The target is a DUF2787 domain-containing protein from Photobacterium, and the sequence used here may cover just one of its domains.

Target sequence: MIEQHYGELQLPLALHRHLEKLLSCYTIPVQATRLVINYRALDYYQTKQGLHPVEIQLKKNGNQWLVVFIASFSFINTHHKSVDVELYFHLINHWCYQPDAGGRCDLLHPAVIDLFHTWVAAFLRHIQYQQFDDISLTILR

The binder is an antibody Fv, numbered sequentially along each chain.

Starting design: VH: QVQLVQSGAEVKKPGASVKVSCKAFGYTFTDHRMHWVRQAPGQGLEWVGWIGPSSGPTNYAQKFQGRVTMTRDTSISTAYMELSRLRSDDTAVYYCARSLQGSPIILIWGQGTMVTVSS VL: DIQMTQSPSSVSASVGDRVTIACRASESVTFNLNWYQQRPGKAPQLLIYAADDLESGVPSRFSGSGSGTDFTLTINSLQPEDFATYYCQQLKDGILTFGGGTKLEIK

Co-folded model of the target and the binder:
Amino acid sequence: MIEQHYGELQLPLALHRHLEKLLSCYTIPVQATRLVINYRALDYYQTKQGLHPVEIQLKKNGNQWLVVFIASFSFINTHHKSVDVELYFHLINHWCYQPDAGGRCDLLHPAVIDLFHTWVAAFLRHIQYQQFDDISLTILR
Amino acid sequence: QVQLVQSGAEVKKPGASVKVSCKAFGYTFTDHRMHWVRQAPGQGLEWVGWIGPSSGPTNYAQKFQGRVTMTRDTSISTAYMELSRLRSDDTAVYYCARSLQGSPIILIWGQGTMVTVSS
Amino acid sequence: DIQMTQSPSSVSASVGDRVTIACRASESVTFNLNWYQQRPGKAPQLLIYAADDLESGVPSRFSGSGSGTDFTLTINSLQPEDFATYYCQQLKDGILTFGGGTKLEIK
């Protein structure tokens, strides 16, 4: 069961449904308290172009899972061997981080909420069209 | 109108190579991956691989690694699949198939090219 | 590469019947599972993508379900044009694999 409400912020219904369905694909030990979901497209790592990888981290709160953050990553240029944070939404503490756009800001600001909803809609479309060919869940603890 | 038109049937001897072409019409060739899928007579579908037409990355099924080469010529909107060291069990219809933009979901199929390998 | 097991390999049914076809992956593919229909002598056509999303123009009597490793295609109230071979197809780690197919024959 994944929490929908983060103070004034709500998970979009479609994102909540996606996460519920995704977790059901895995056997998660009852003692697990931290999960990471990674969404990757193989050809982005081969070509440095195309669909940027995404990470979603969850933590346990009672019998529920809370989404801690949702983040996307990109290569800064074609010479880098690893990706860096491109966009970061912290749902529990209500902040957003955009390194190319002045850094940290308030996720509850109307313009940032609009960004979050637009980003989620695009992210879900990429999942629907199978553009992420490697979706994995890792138990951190 | 989106269409994929493939080259004609081929008859080859064991040990030879075959190169099948697939010309795309009615869409921006570089926006969509091209897949190759084969079907032996009376048998099921078998994915051979794909090519990304803009920069040319390829991904092949393990069974075909080392024998298949996929290429394209963006100036004529044409994809190619070459299969080498042919054997009789390579006898099949070879389809090219276009995915959705930026997606591996296959939607549009060519008419198929029969490749017969016989001694 | 992931192994896809499709069952049954063939099924005989009558017009108006309900048919269910199963597909199992050797490891989780989450929702990256598609269904195709192939009529004799024709290229395959996409029916369902992302496990349960119906492709445009596909009749509503077709439906998909499942996630992870176990998936089903259901055809409600079979029509004469539904007698064909059906394939599931998965995507993981950039590799596509088709199931062995299920031939749906008239009884």

The site on the target brings together three stretches: a mostly helical patch from H18 to Y26, another helical patch bearing L42, D43 and T47, and a run from I127 to I135 that passes from helix through loop to strand. At the outset, VH R33 forms a salt bridge with target D43, VL D52 forms one with target K21, and both CDR3 loops lie against the third stretch. All the structures and binding effects that follow are computed, not measured. Each step mutates the baseline, the best design so far, and is judged against it.

Problem 1. How does predicted affinity change with VL N32V and VL L91P together?

Solution. Predicted affinity falls, so the baseline stays. VL N32 in CDR-L1 rests against target Q130, and VL L91 in CDR-L3 against target D133. The variant cannot be placed reliably on the target, so its contacts are unknown. Losing a polar amide or constraining a loop with proline could each hurt, but this step cannot separate them.

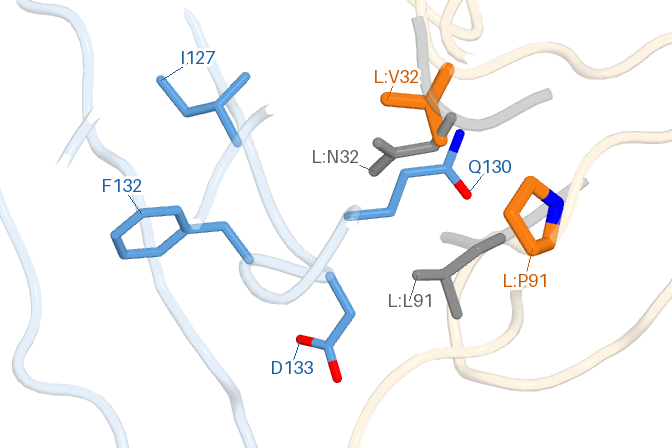
VL N32V and L91P near target I127, Q130, F132 and D133, with old side chains gray, new ones orange and target residues blue. Dashes in these pictures mark polar contacts in a single prediction; some don't hold up in repeat predictions, and the text doesn't count them.

Problem 2. Might a variant with VL Y49V and VL G94L be expected to bind more poorly?

Solution. Yes, poorer binding is expected, and neither mutation is kept. Framework residue VL Y49 grazes target Q128 and Q130, while the backbone of VL G94 in CDR-L3 hydrogen-bonds to target D133. No trustworthy arrangement emerges for the variant. Leucine may crowd a spot suited to glycine, though removing the tyrosine ring could also matter.

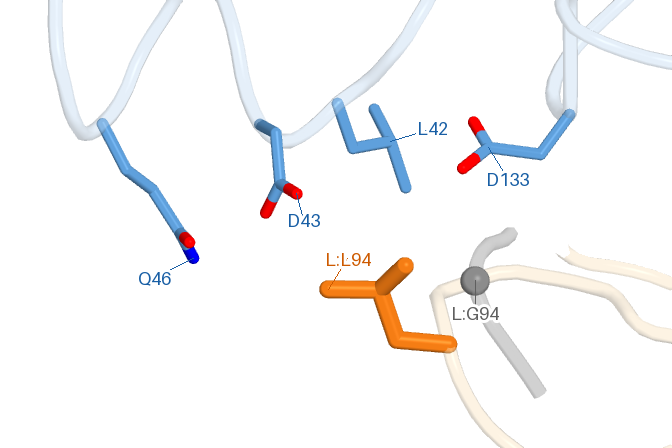
VL G94L beside target L42, D43, Q46 and D133.

Problem 3. Would you expect VH G52K to destabilise the binder–target complex?

Solution. No, the complex is predicted to be greatly stabilised, and this variant becomes the baseline. Glycine at this CDR-H2 position has no consistent contact with the target. Lysine forms a salt bridge with target D43, already the partner of VH R33. Its long, positively charged side chain probably helps by spanning a gap to the carboxylate.

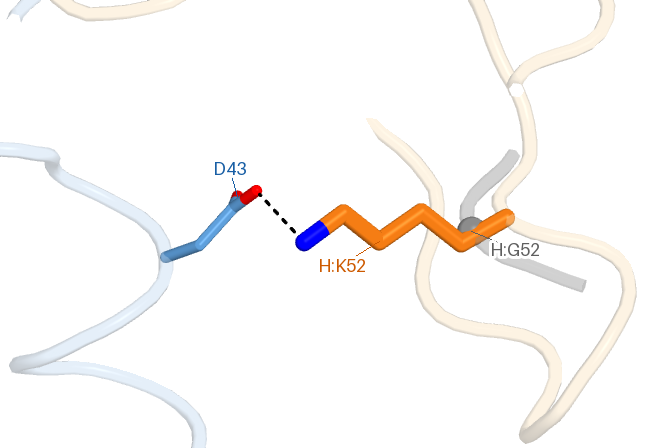
VH G52K with target D43.

Problem 4. What happens to predicted affinity with VL F31M and VL D53N?

Solution. It rises, and both mutations are carried forward. In CDR-L1, VL F31 lies against target H18, K21, L22 and C25, whereas methionine keeps only K21. In CDR-L2, VL N53 preserves the aspartate's hydrogen bond to target Q128 and also packs against that residue. Elsewhere, VL S67 gains contact with target K21, and VL G94 loses its bond to target D133. A flexible side chain may fit the helix better, or a neutral amide may suit Q128, but neither mutation can be credited alone.

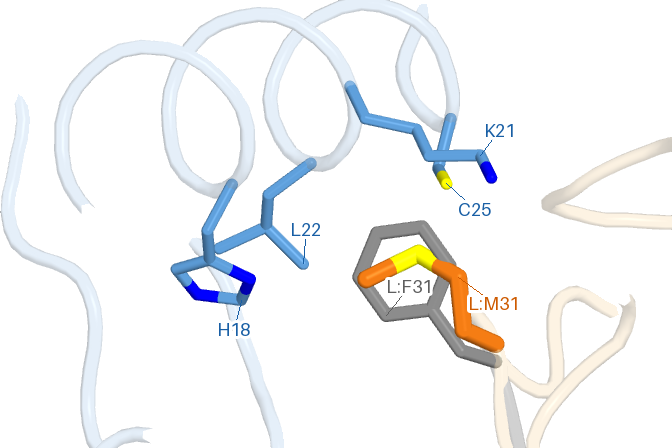
VL F31M among target H18, K21, L22 and C25.

Problem 5. Might the VL G94N variant be expected to bind the target more poorly?

Solution. Yes, much poorer binding is expected, so glycine stays. VL G94 now only brushes target L42 and D133, and asparagine brushes D133 alone. Contacts shift elsewhere: among other changes, VL S67 leaves target K21 and VL L91 leaves target Q130. These small differences do not readily explain so large a drop. The loop may need a backbone shape that glycine adopts most easily, which would also fit the earlier result with leucine.

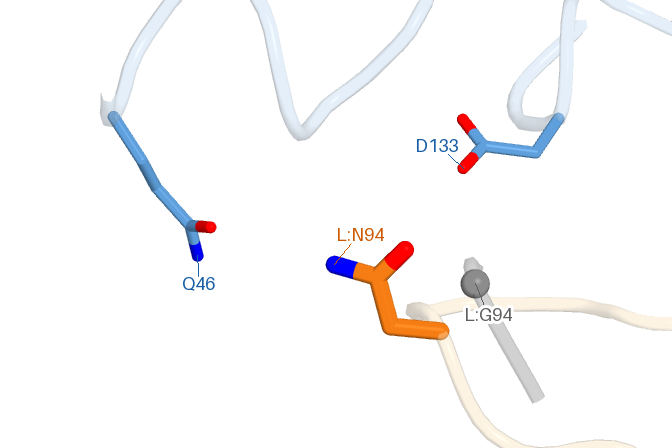
VL G94N near target Q46 and D133.

Problem 6. Would you expect VH S103G plus VL D93P to destabilise the complex?

Solution. Yes, the complex is predicted to be less stable, and the pair is dropped. VH S103 in CDR-H3 contacts target Y129 and hydrogen-bonds to its backbone, while glycine merely skims target Q131. VL D93 in CDR-L3 shares a backbone-to-backbone hydrogen bond with target D133 but sits near the like-charged D134. Proline removes that charge and touches both aspartates, yet gives up the bond. The lost hydrogen bonds plausibly outweigh any relief from repulsion, though each mutation's share is unknown.

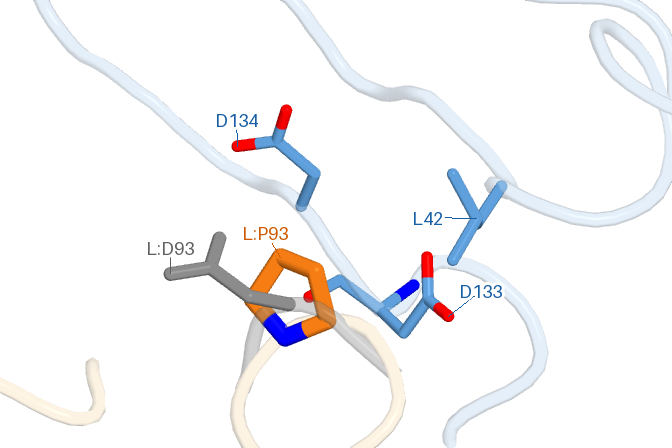
VL D93P with target L42, D133 and D134.

Problem 7. What change in predicted affinity results from VL L91F?

Solution. Predicted affinity falls, and leucine remains. VL L91 touches target Q130 and D133, but phenylalanine touches only D133. Hydrogen bonds from VH G102 to target Q131 and from VL N53 to target Q128 also disappear, although VL Y49 gains one to Q128. The larger, rigid ring seems to unsettle its neighbours.

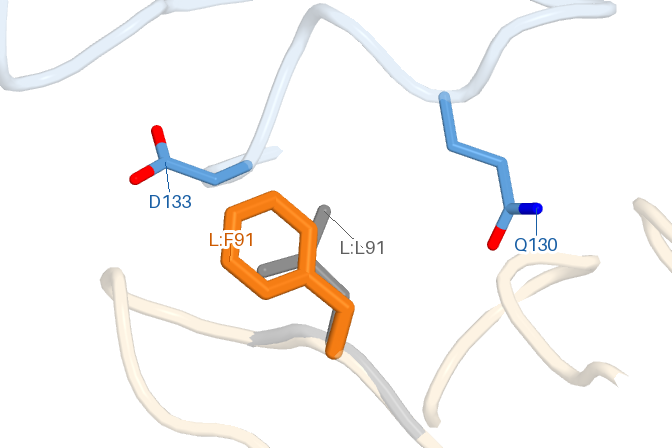
VL L91F beside target Q130 and D133.

Problem 8. Might VH P104L be expected to weaken binding?

Solution. Yes, weaker binding is expected, and the baseline is unchanged. VH P104 in CDR-H3 sits against target Q130, and leucine trades that contact for target D133. VL G94 gains a backbone bond with D133 and VL T30 reaches target Y26, but VL N32 loses its hydrogen bond to the backbone of target F132. The new contacts apparently fail to repay the losses.

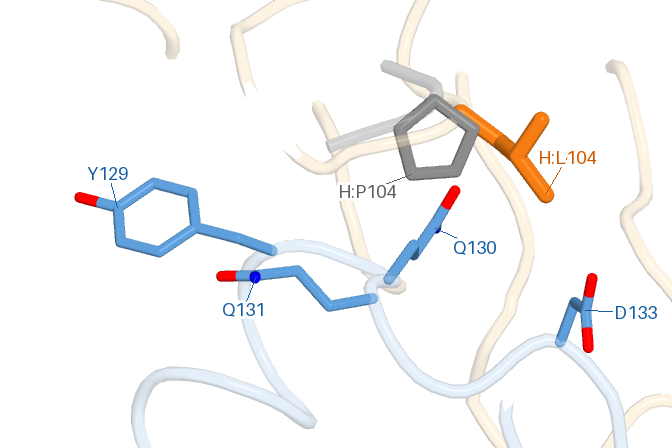
VH P104L with target Y129, Q130, Q131 and D133.

Problem 9. Would you expect VL A50P to make the complex less stable?

Solution. Yes, severe destabilisation is predicted, so alanine is retained. VL A50 in CDR-L2 nestles against target Q128. The proline variant yields no dependable binding geometry, leaving the cause uncertain. Proline restricts the backbone and removes its amide hydrogen, which could distort the loop that also carries VL D52 and N53.

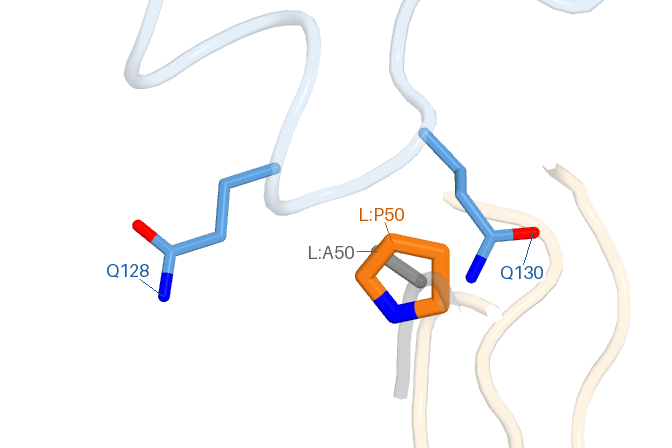
VL A50P near target Q128 and Q130.

Problem 10. How does predicted affinity respond to VH P57V?

Solution. It holds about steady, and the mutation is not adopted. VH P57 in CDR-H2 only grazes target T47 in this baseline. Valine makes fuller contact with the threonine, but that small patch of packing appears to add little.

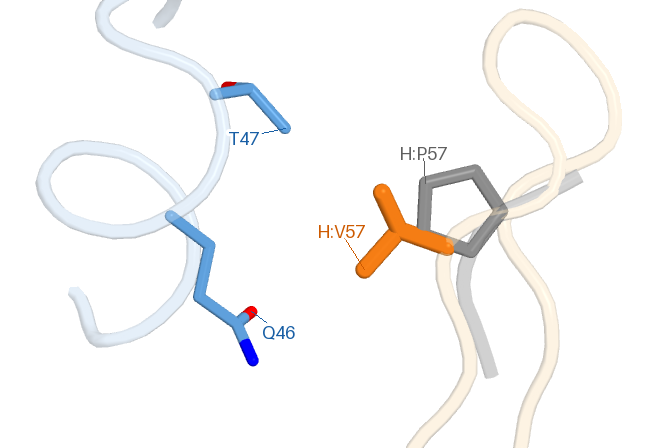
VH P57V beside target Q46 and T47.

Problem 11. Might the VL M31I variant be expected to bind more poorly?

Solution. Yes, poorer binding is expected, so methionine stays. Isoleucine keeps the contact with target K21 and adds one with target I127, so the contacts alone do not explain the result. Branching next to the backbone may suit this position less well than methionine's flexible chain.

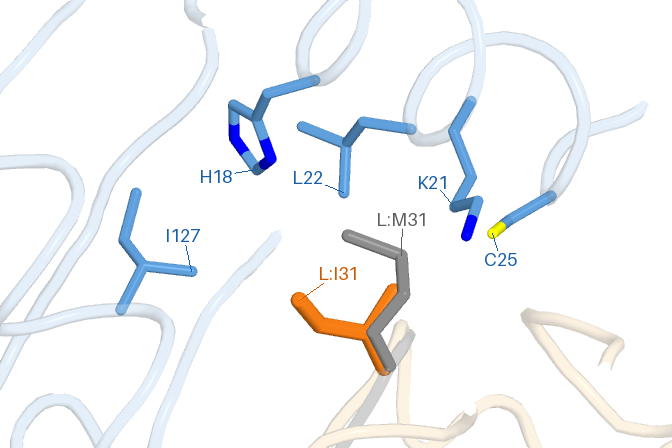
VL M31I among target H18, K21, L22, C25 and I127.

Problem 12. Would you expect VH P57N to destabilise the complex?

Solution. No, predicted stability stays about the same, and the baseline stands. Asparagine, like proline, scarcely reaches target T47. Together with the valine result, this suggests a tolerant position at the edge of the interface.

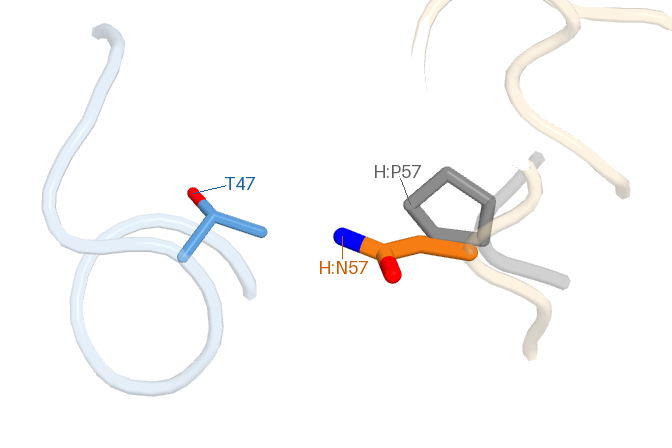
VH P57N with target T47.

Problem 13. What does VH P104F do to predicted affinity?

Solution. Predicted affinity rises, and the variant becomes the baseline. Where proline simply rests on target Q130, VH F104 forms a backbone-to-backbone hydrogen bond with it and also packs against target D133. As with leucine, VL G94 regains a bond to D133 and VL N32 loses its bond to target F132. Phenylalanine may do better than leucine because it reaches D133 while keeping the loop engaged with Q130.

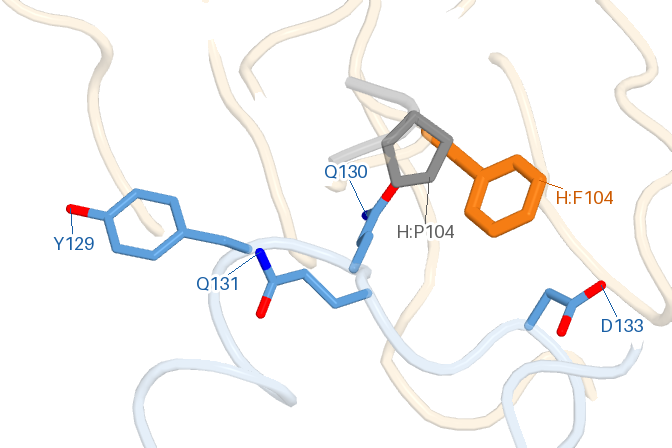
VH P104F with target Y129, Q130, Q131 and D133.

Problem 14. Might VL T30P be expected to give poorer binding?

Solution. Yes, binding is expected to weaken, and threonine is kept. VL T30 in CDR-L1 touches both L22 and I135 of the target, while proline touches only L22. VL A50 and N53 also lose their packing with target Q128, although VL M31 reaches target H18 and VL N32 recovers its bond to target F132. Threonine's value may lie in bridging two stretches of the site.

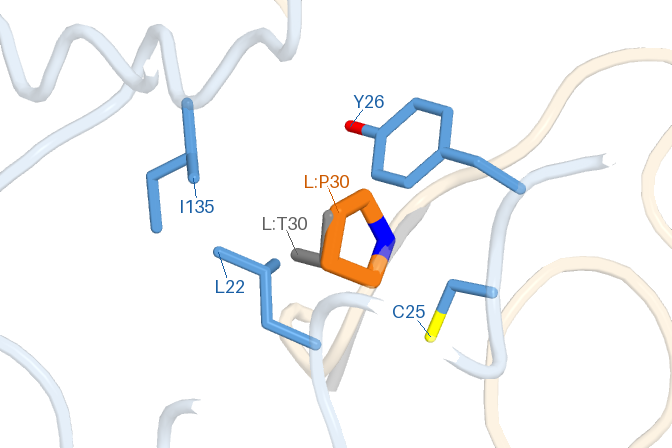
VL T30P near target L22, C25, Y26 and I135.

The best design overall carries VH G52K, VH P104F, VL F31M and VL D53N. It is predicted to bind far better than the start, and its interface is modelled with confidence.

Final design: VH: QVQLVQSGAEVKKPGASVKVSCKAFGYTFTDHRMHWVRQAPGQGLEWVGWIKPSSGPTNYAQKFQGRVTMTRDTSISTAYMELSRLRSDDTAVYYCARSLQGSFIILIWGQGTMVTVSS VL: DIQMTQSPSSVSASVGDRVTIACRASESVTMNLNWYQQRPGKAPQLLIYAADNLESGVPSRFSGSGSGTDFTLTINSLQPEDFATYYCQQLKDGILTFGGGTKLEIK

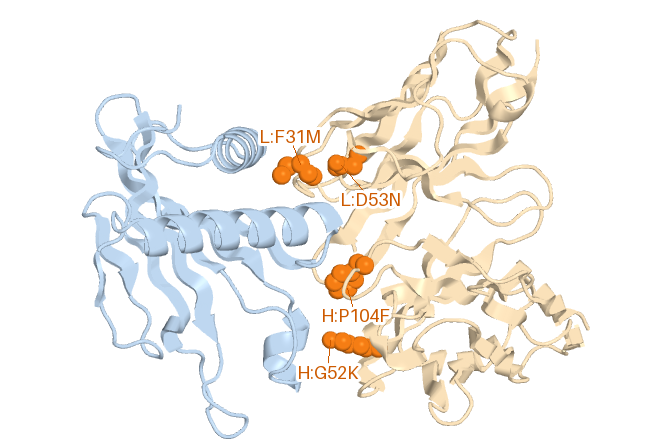
The whole final complex, with the target pale blue, the binder pale orange and side chains that differ from the start as orange spheres.

The predictions favor complementary charges at two anchors: positive VH R33 and K52 for target D43, and negative VL D52 for target K21. Along target Q128 to D133, they favor hydrogen bonds, many involving backbone atoms. These come from VH G102, S103 and F104, from the backbone of VL D93 and G94, and from the asparagines VL N34 and N53. Packing around these bonds is supplied by VH I105 and VL N32 and Y49, with an aromatic ring preferred at VH 104, leucine at VL 91, threonine at VL 30 and flexible methionine at VL 31.

The predictions argue most strongly against replacing VL G94 or putting proline at VL 50. Every other variant that introduces proline into a VL loop also fares worse, as do a ring at VL 91 and isoleucine at VL 31, while VH 57 is indifferent to the substitutions tried. An added contact is not enough in itself, so judge it alongside what the rest of the interface gives up.